# Changing a nanobody against a DUF2093 protein, residue by residue

The target was a DUF2093 domain-containing protein from Pseudomonadota.

Target sequence: MLNKLGLSGHGEAKVEYLDGDFRIISPGAYVLCAVTGERIPLEQLSLWSVDRQEAYATPQIALERTFPNAAKKKA

Starting nanobody, numbered sequentially rather than by an antibody scheme: QLQLVESGGGLVQAGGSMRLSCAASGTSNTNVMGWHRQAPGKQRELVAKVLNGVTSYDDSVKGRFTISRDNTKNTVYLQMNSLKVEDTAVYYCAAGIVNKSIWTYWGQGTQVTVSS

In silico complex, binder last:
Amino acid sequence: MLNKLGLSGHGEAKVEYLDGDFRIISPGAYVLCAVTGERIPLEQLSLWSVDRQEAYATPQIALERTFPNAAKKKA
Amino acid sequence: QLQLVESGGGLVQAGGSMRLSCAASGTSNTNVMGWHRQAPGKQRELVAKVLNGVTSYDDSVKGRFTISRDNTKNTVYLQMNSLKVEDTAVYYCAAGIVNKSIWTYWGQGTQVTVSS
Repeated sequence: MLNKLGLSGHGEAKVEYLDGDFRIISPGAYVLCAVTGERIPLEQLSLWSVDRQEAYATPQIALERTFPNAAKKKA
Repeated sequence: QLQLVESGGGLVQAGGSMRLSCAASGTSNTNVMGWHRQAPGKQRELVAKVLNGVTSYDDSVKGRFTISRDNTKNTVYLQMNSLKVEDTAVYYCAAGIVNKSIWTYWGQGTQVTVSS
């Protein structure tokens, strides 16, 4: 089955994250969550940071990484 | 372009409850909504946020404040229960973009004053 986002490939893809989209630099099936290290299949990838160039597995991980609470981090 | 308008602030006794509203109009690429507050002489702080139905709270308000969203009215709420004098602040609604870690749009703020 062809991957909708790209080409054939196994292992970790290398991706450039952009506003509203991402570009595949090296073919693969998944990227890694920057916080947990879990695999995110490219077809499920929806949460990332352009400034950090990293992906997030869940909305909770994304919220805490990108908009941390003031008590845990200086605003 | 998105405009945010807060309402619902005012004076309340400690132990009381209050609900803030943030009406959004216009369009944007924002996917995170949050409530911030700024007490006199203090830095603005994020107290509640929501992304894709998942909510998160600052420890100082956890269990007392609830952020929610009515998608049919493009409105975000902050239900504040068990209010304390230290909750006194100007409360700001903000909309942001996870991809940029930026709060792009801000409301004008609504004053909440908690009296003992």

Every structure and effect described here came from a computed prediction of the interface, and none was measured.

## CDR3 and CDR1 around the target's F67

The first trial changed G to I at position 96, in the binder's CDR3, where the glycine had only grazed the target's F67. Under this variant, the interaction was predicted to be strongly disfavoured. The nanobody could no longer be placed reliably on the target. Glycine needs little room and permits unusual backbone angles, so a branched side chain may have crowded or distorted the loop. The starting sequence remained the working design.

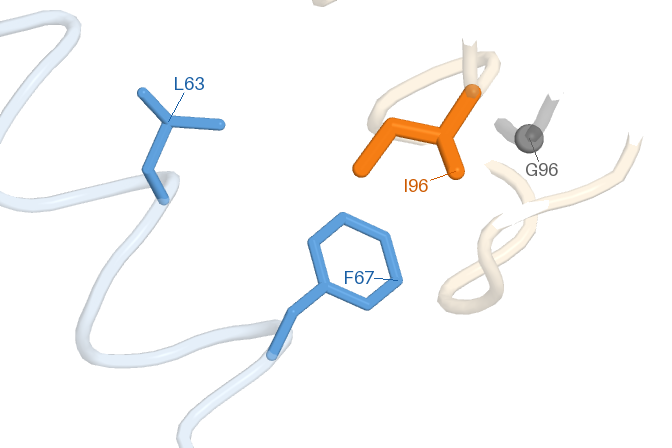
G to I at position 96, with the old side chain in gray, the new one in orange and the target's L63 and F67 in blue. Dashes in these pictures mark polar contacts in a single prediction; only those that persist from model to model count as bonds in the text.

The second trial made two CDR3 changes, K to Q at position 100 and W to I at position 103. The lysine had formed a salt bridge with the target's D19, and the tryptophan had rested on its F67. The prediction was that the pair weakened binding, and it was dropped. No trustworthy arrangement of the complex emerged. Losing an aromatic ring beside F67 was one plausible cost, but either change could have been responsible.

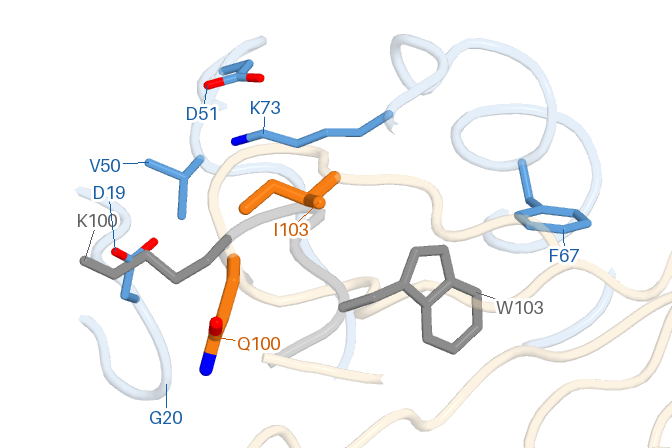
K to Q at position 100 and W to I at position 103, with target residues including D19, D51 and F67.

The third trial combined I to S at position 97 with W to F at position 103. The isoleucine had brushed the target's F67, while the tryptophan had lain against it. The result was likely a better binder, and it became the working design. The binder's S97 still only brushed F67 and its F103 kept the ring contact, so the contacts did not reveal which change helped.

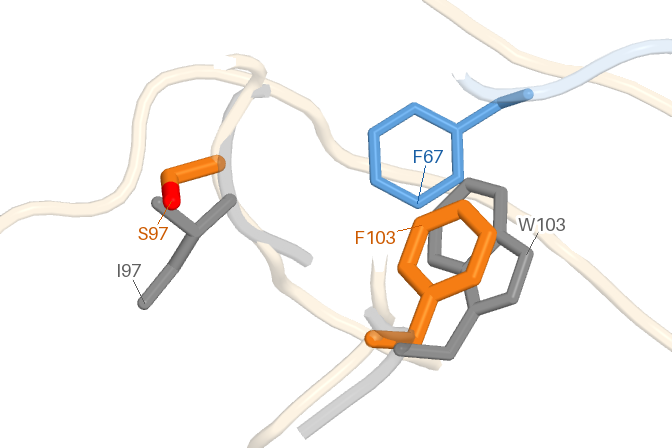
I to S at position 97 and W to F at position 103, beside the target's F67.

The fourth trial changed F to W at position 103, replacing the ring that sat against the target's F67. With this change, the modelled interaction was reinforced, and the variant was carried forward. Tryptophan met the same partner, probably covering it better with its broader ring system. The working design now differed from the start only by S97, which identified serine as the helpful part of the previous pair.

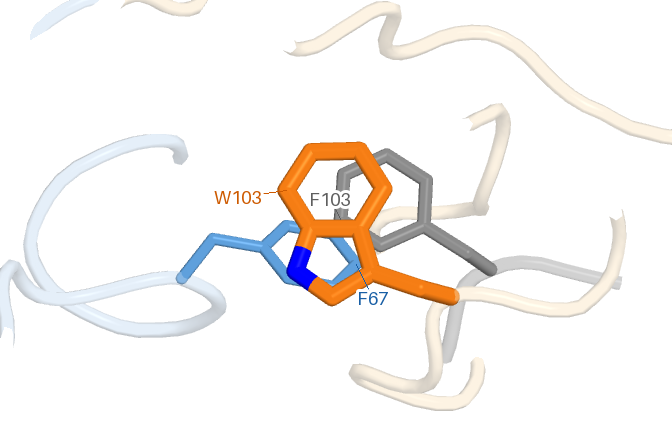
F to W at position 103, beside the target's F67.

The fifth trial changed S to G at position 97, where serine had made marginal contact with the target's F67. Under this variant, the computed interaction was heavily disfavoured, so serine stayed. No dependable binding position was found. So faint a contact could hardly explain the loss, and glycine may instead have left the loop too flexible.

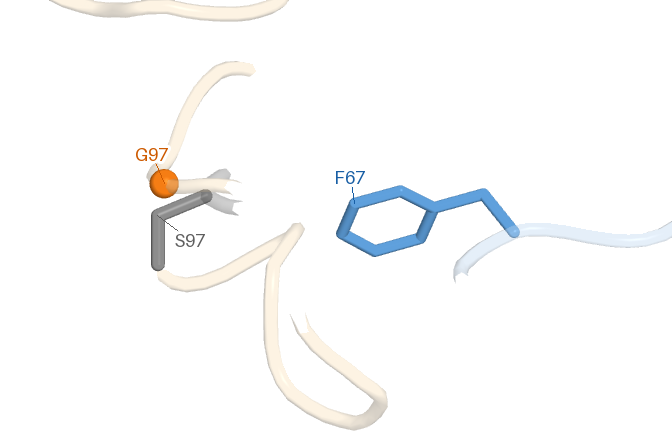
S to G at position 97, laid onto the earlier design's pose, with the target's F67.

The sixth trial changed V to L at position 32, in CDR1. Valine had nestled against the target's L63 and F67. The expectation from modelling was that leucine greatly weakened binding, and valine was kept. The complex had no convincing geometry. Both residues are hydrophobic, but leucine is longer and branches farther from the backbone, which a snug site may not have accommodated.

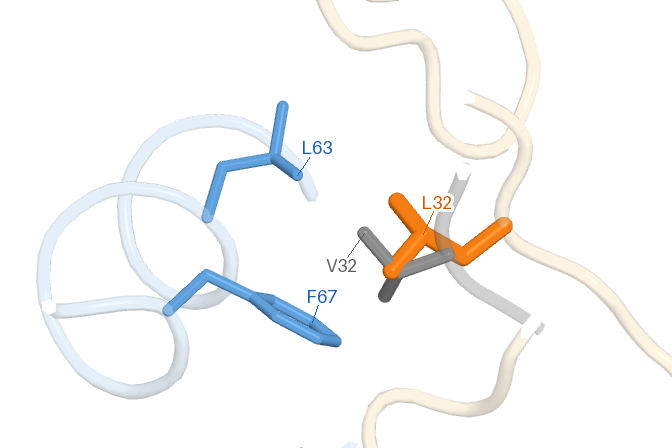
V to L at position 32, with the target's L63 and F67.

The seventh trial changed S to F at position 97, again replacing the serine at the fringe of the target's F67. This gave what was likely a poorer binder than the working design, and it was set aside. The new ring scarcely reached F67. Meanwhile, the binder's V32 lost contact with the target's L63, and the binder's V98 with the target's Y56, suggesting that the added bulk displaced its neighbours.

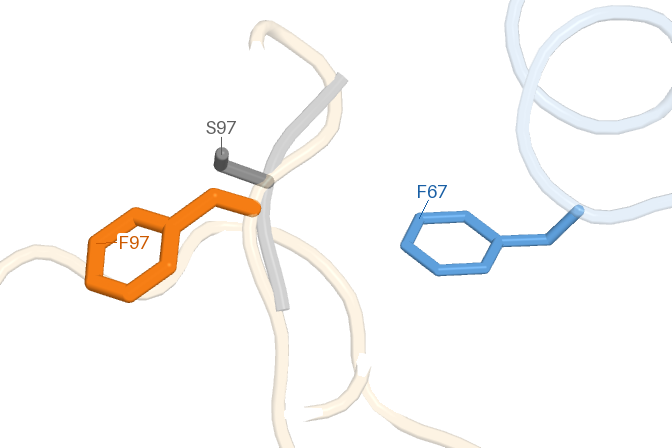
S to F at position 97, beside the target's F67.

## CDR3 and CDR2 along the target's helix

The eighth trial changed S to Y at position 101, a CDR3 residue that had leaned on the target's helical T66. Owing to this change, the predicted interaction was undermined, so serine stayed. Tyrosine still met T66 and also lay against the target's R52, with a hydrogen bond to it. However, the binder's V98 came away from the target's Y56 and A62. The new contacts apparently did not repay that disturbance.

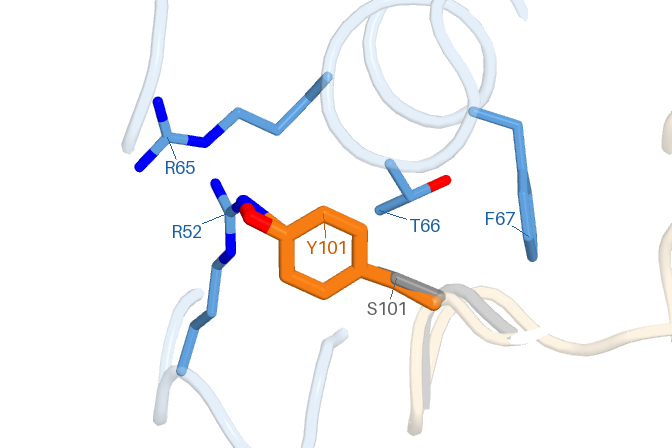
S to Y at position 101, with the target's R52, R65, T66 and F67.

The ninth trial changed V to G at position 54, in CDR2, where valine had covered the target's P59 and Q60. Under this variant, the interaction was predicted to be essentially unaffected, and the working design stood. Glycine only skimmed those residues and the target's L63.

Elsewhere, the target's E64 lost its salt bridge to the binder's K49 and its hydrogen bond to the binder's S56. In exchange, K49 hydrogen-bonded to the backbone of the target's L63, and the binder's framework residue L46 shifted from the target's F67 to N69, adding a backbone hydrogen bond. These gains and losses may have roughly cancelled.

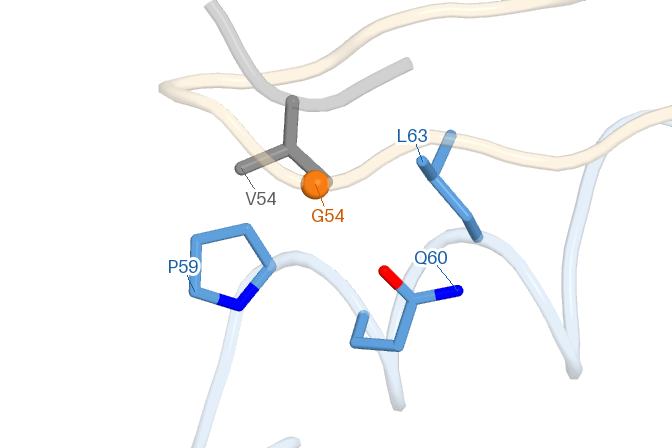
V to G at position 54, with the target's P59, Q60 and L63.

The tenth trial paired S to T at position 56 with I to L at position 102. The serine had hydrogen-bonded to the target's E64, and the isoleucine had made glancing contact with its F67. The prediction was that the pair weakened binding, and neither change was kept. Threonine preserved the hydrogen bond and pressed against the target's Q60 and E64, while leucine stayed peripheral. The contacts neither explained the decline nor assigned it to one change.

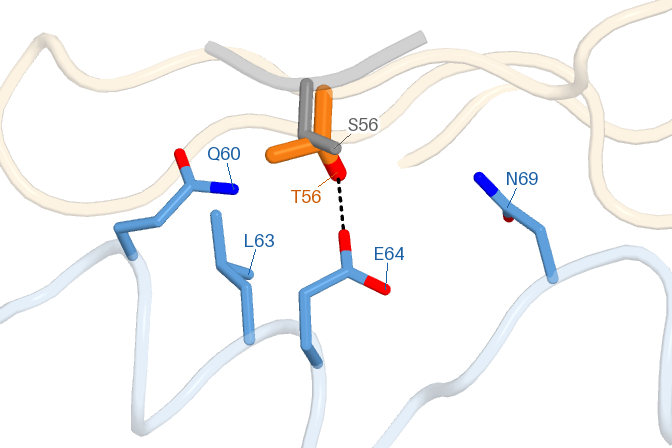
S to T at position 56, with the target's Q60, L63, E64 and N69.

The eleventh trial combined V to I at position 54 with W to Y at position 103. The valine had rested on the target's P59 and Q60, and the tryptophan on its F67. The variant was likely a poorer binder than the working design and was not adopted. Both new residues kept the same partners, although the binder's L46 traded the target's F67 for N69. A cost from the smaller ring would fit the fourth trial, but neither change was tested alone.

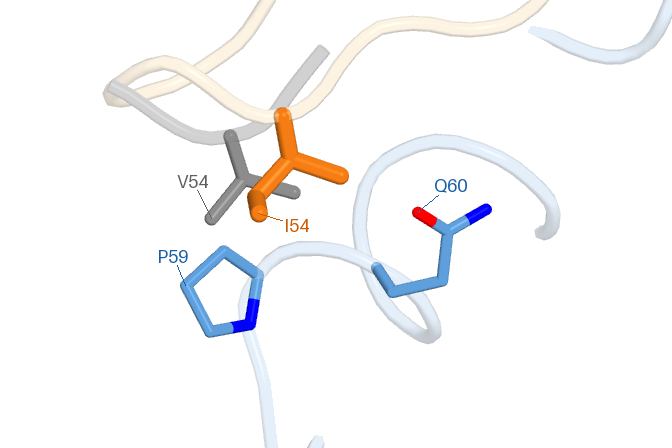
V to I at position 54, with the target's P59 and Q60.

## CDR3 from its base to its tip

The twelfth trial changed G to T at position 96, replacing the glycine that lay just within reach of the target's F67. Under this variant, the modelled interaction was sharply disfavoured, and glycine stayed. The nanobody's placement became uncertain. Threonine is smaller and more polar than isoleucine, so the trouble in the first trial was probably not hydrophobicity alone.

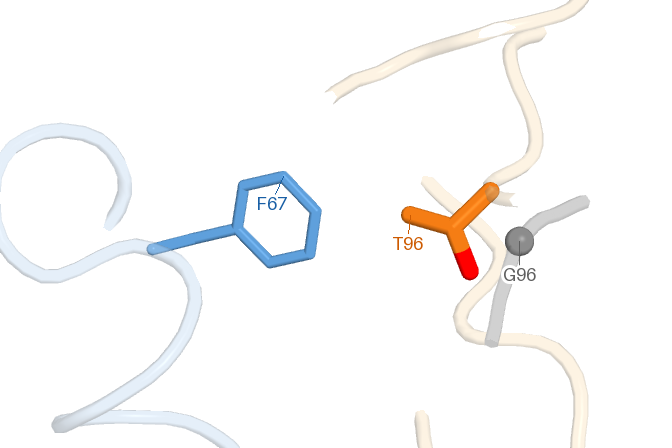
G to T at position 96, beside the target's F67.

The thirteenth trial changed V to W at position 98, where valine had fitted against the target's Y56 and A62. Tryptophan was expected to weaken binding severely, and it was not carried forward. There was no reliable complex from which to read new contacts. The large ring system may simply have overfilled a space that suited valine.

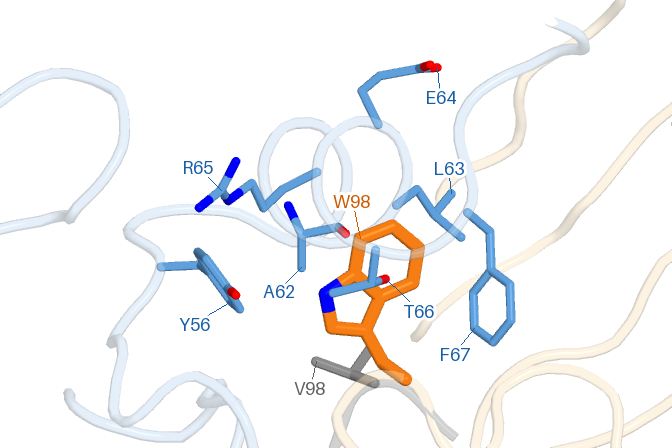
V to W at position 98, laid onto the earlier design's pose, with target residues including Y56, A62 and T66.

The fourteenth trial changed I to M at position 102, where isoleucine had lightly touched the target's F67. The resulting binder was likely on par with the working design, which kept isoleucine. Methionine made equally little contact, suggesting that this side chain contributed little directly to the interface.

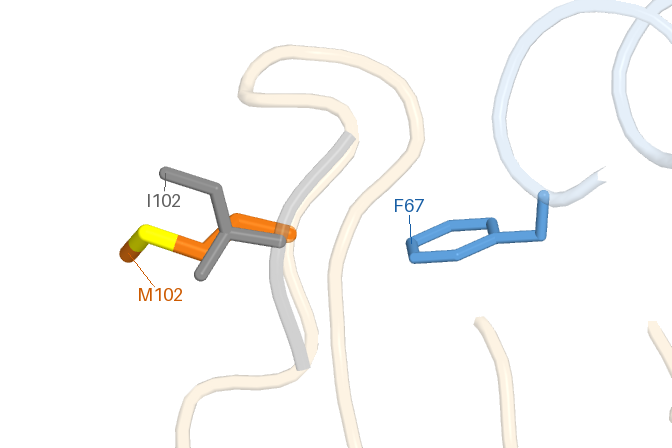
I to M at position 102, beside the target's F67.

The fifteenth trial changed G to K at position 96, the glycine at the edge of the target's F67. Because of this change, the computed interaction was badly undermined, and glycine was retained. Once more, no credible placement emerged. Lysine is unbranched and flexible, unlike isoleucine and threonine, so the position seemed to need glycine's small size or backbone freedom.

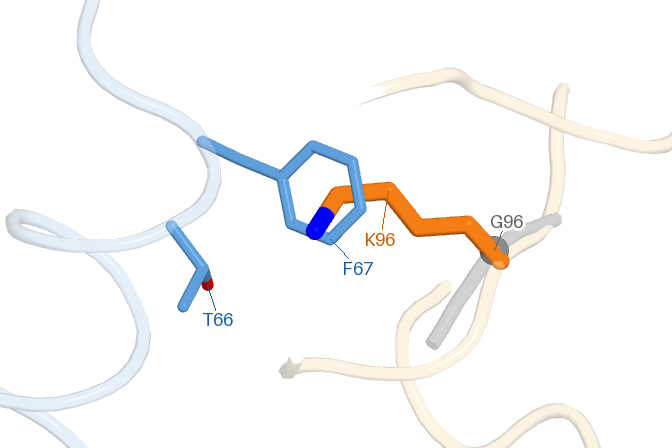
G to K at position 96, laid onto the earlier design's pose, with the target's T66 and F67.

The sixteenth trial changed K to H at position 100. In the working design, the lysine's salt bridge was with the target's D51, rather than with D19 as at the start. With histidine, the predicted interaction was reinforced, and the change was kept. The ring hydrogen-bonded to both aspartates and lay against them and the target's V50. A compact polar ring probably suited these acidic loops better than a long, flexible chain with its charge at the tip.

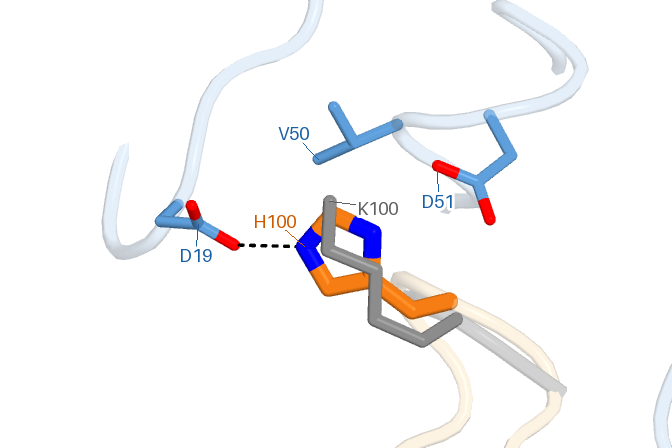
K to H at position 100, with the target's D19, V50 and D51.

## The interface as a whole

The best design of the series carried I to S at position 97 and K to H at position 100. It was predicted to bind far better than the start, with moderate confidence in the modelled interface.

Final sequence: QLQLVESGGGLVQAGGSMRLSCAASGTSNTNVMGWHRQAPGKQRELVAKVLNGVTSYDDSVKGRFTISRDNTKNTVYLQMNSLKVEDTAVYYCAAGSVNHSIWTYWGQGTQVTVSS

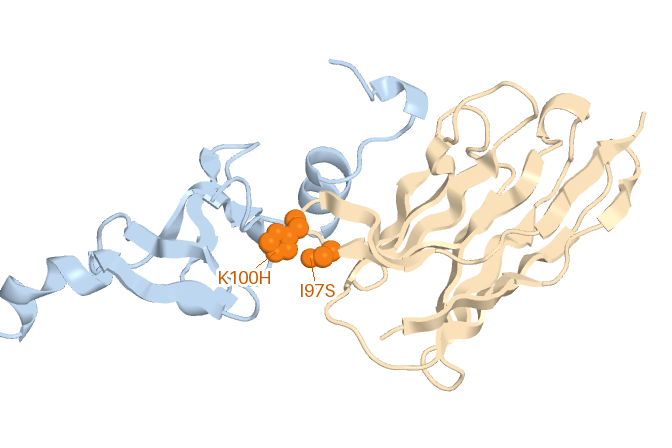
The whole final complex, with the target in pale blue, the binder in pale orange and the side chains that differ from the start as orange spheres.

The predictions favoured a close hydrophobic fit around the target's L63 and F67. The binder's V32 and K49 met both, its L46 and W103 met F67, and its L51 met L63. Along the same helix, the binder's V98 and S101 rested on the target's T66. Polar contacts flanked this patch. On one side, CDR2 bonded to the target's E64 and N69, although the E64 bonds appeared replaceable. On the other, the binder's N99 formed hydrogen bonds along the target's W48 to D51, beside the binder's H100.

Among the residues tried, the predictions preferred glycine at binder position 96, serine at 97 and 101, compact valines at 32 and 98, histidine's polar ring at 100 and tryptophan's broad ring at 103. They tolerated glycine at 54 and methionine at 102. They argued against adding a side chain at 96, removing the one at 97, or adding bulk at 32, 97, 98 or 101, even where a larger residue made new contacts.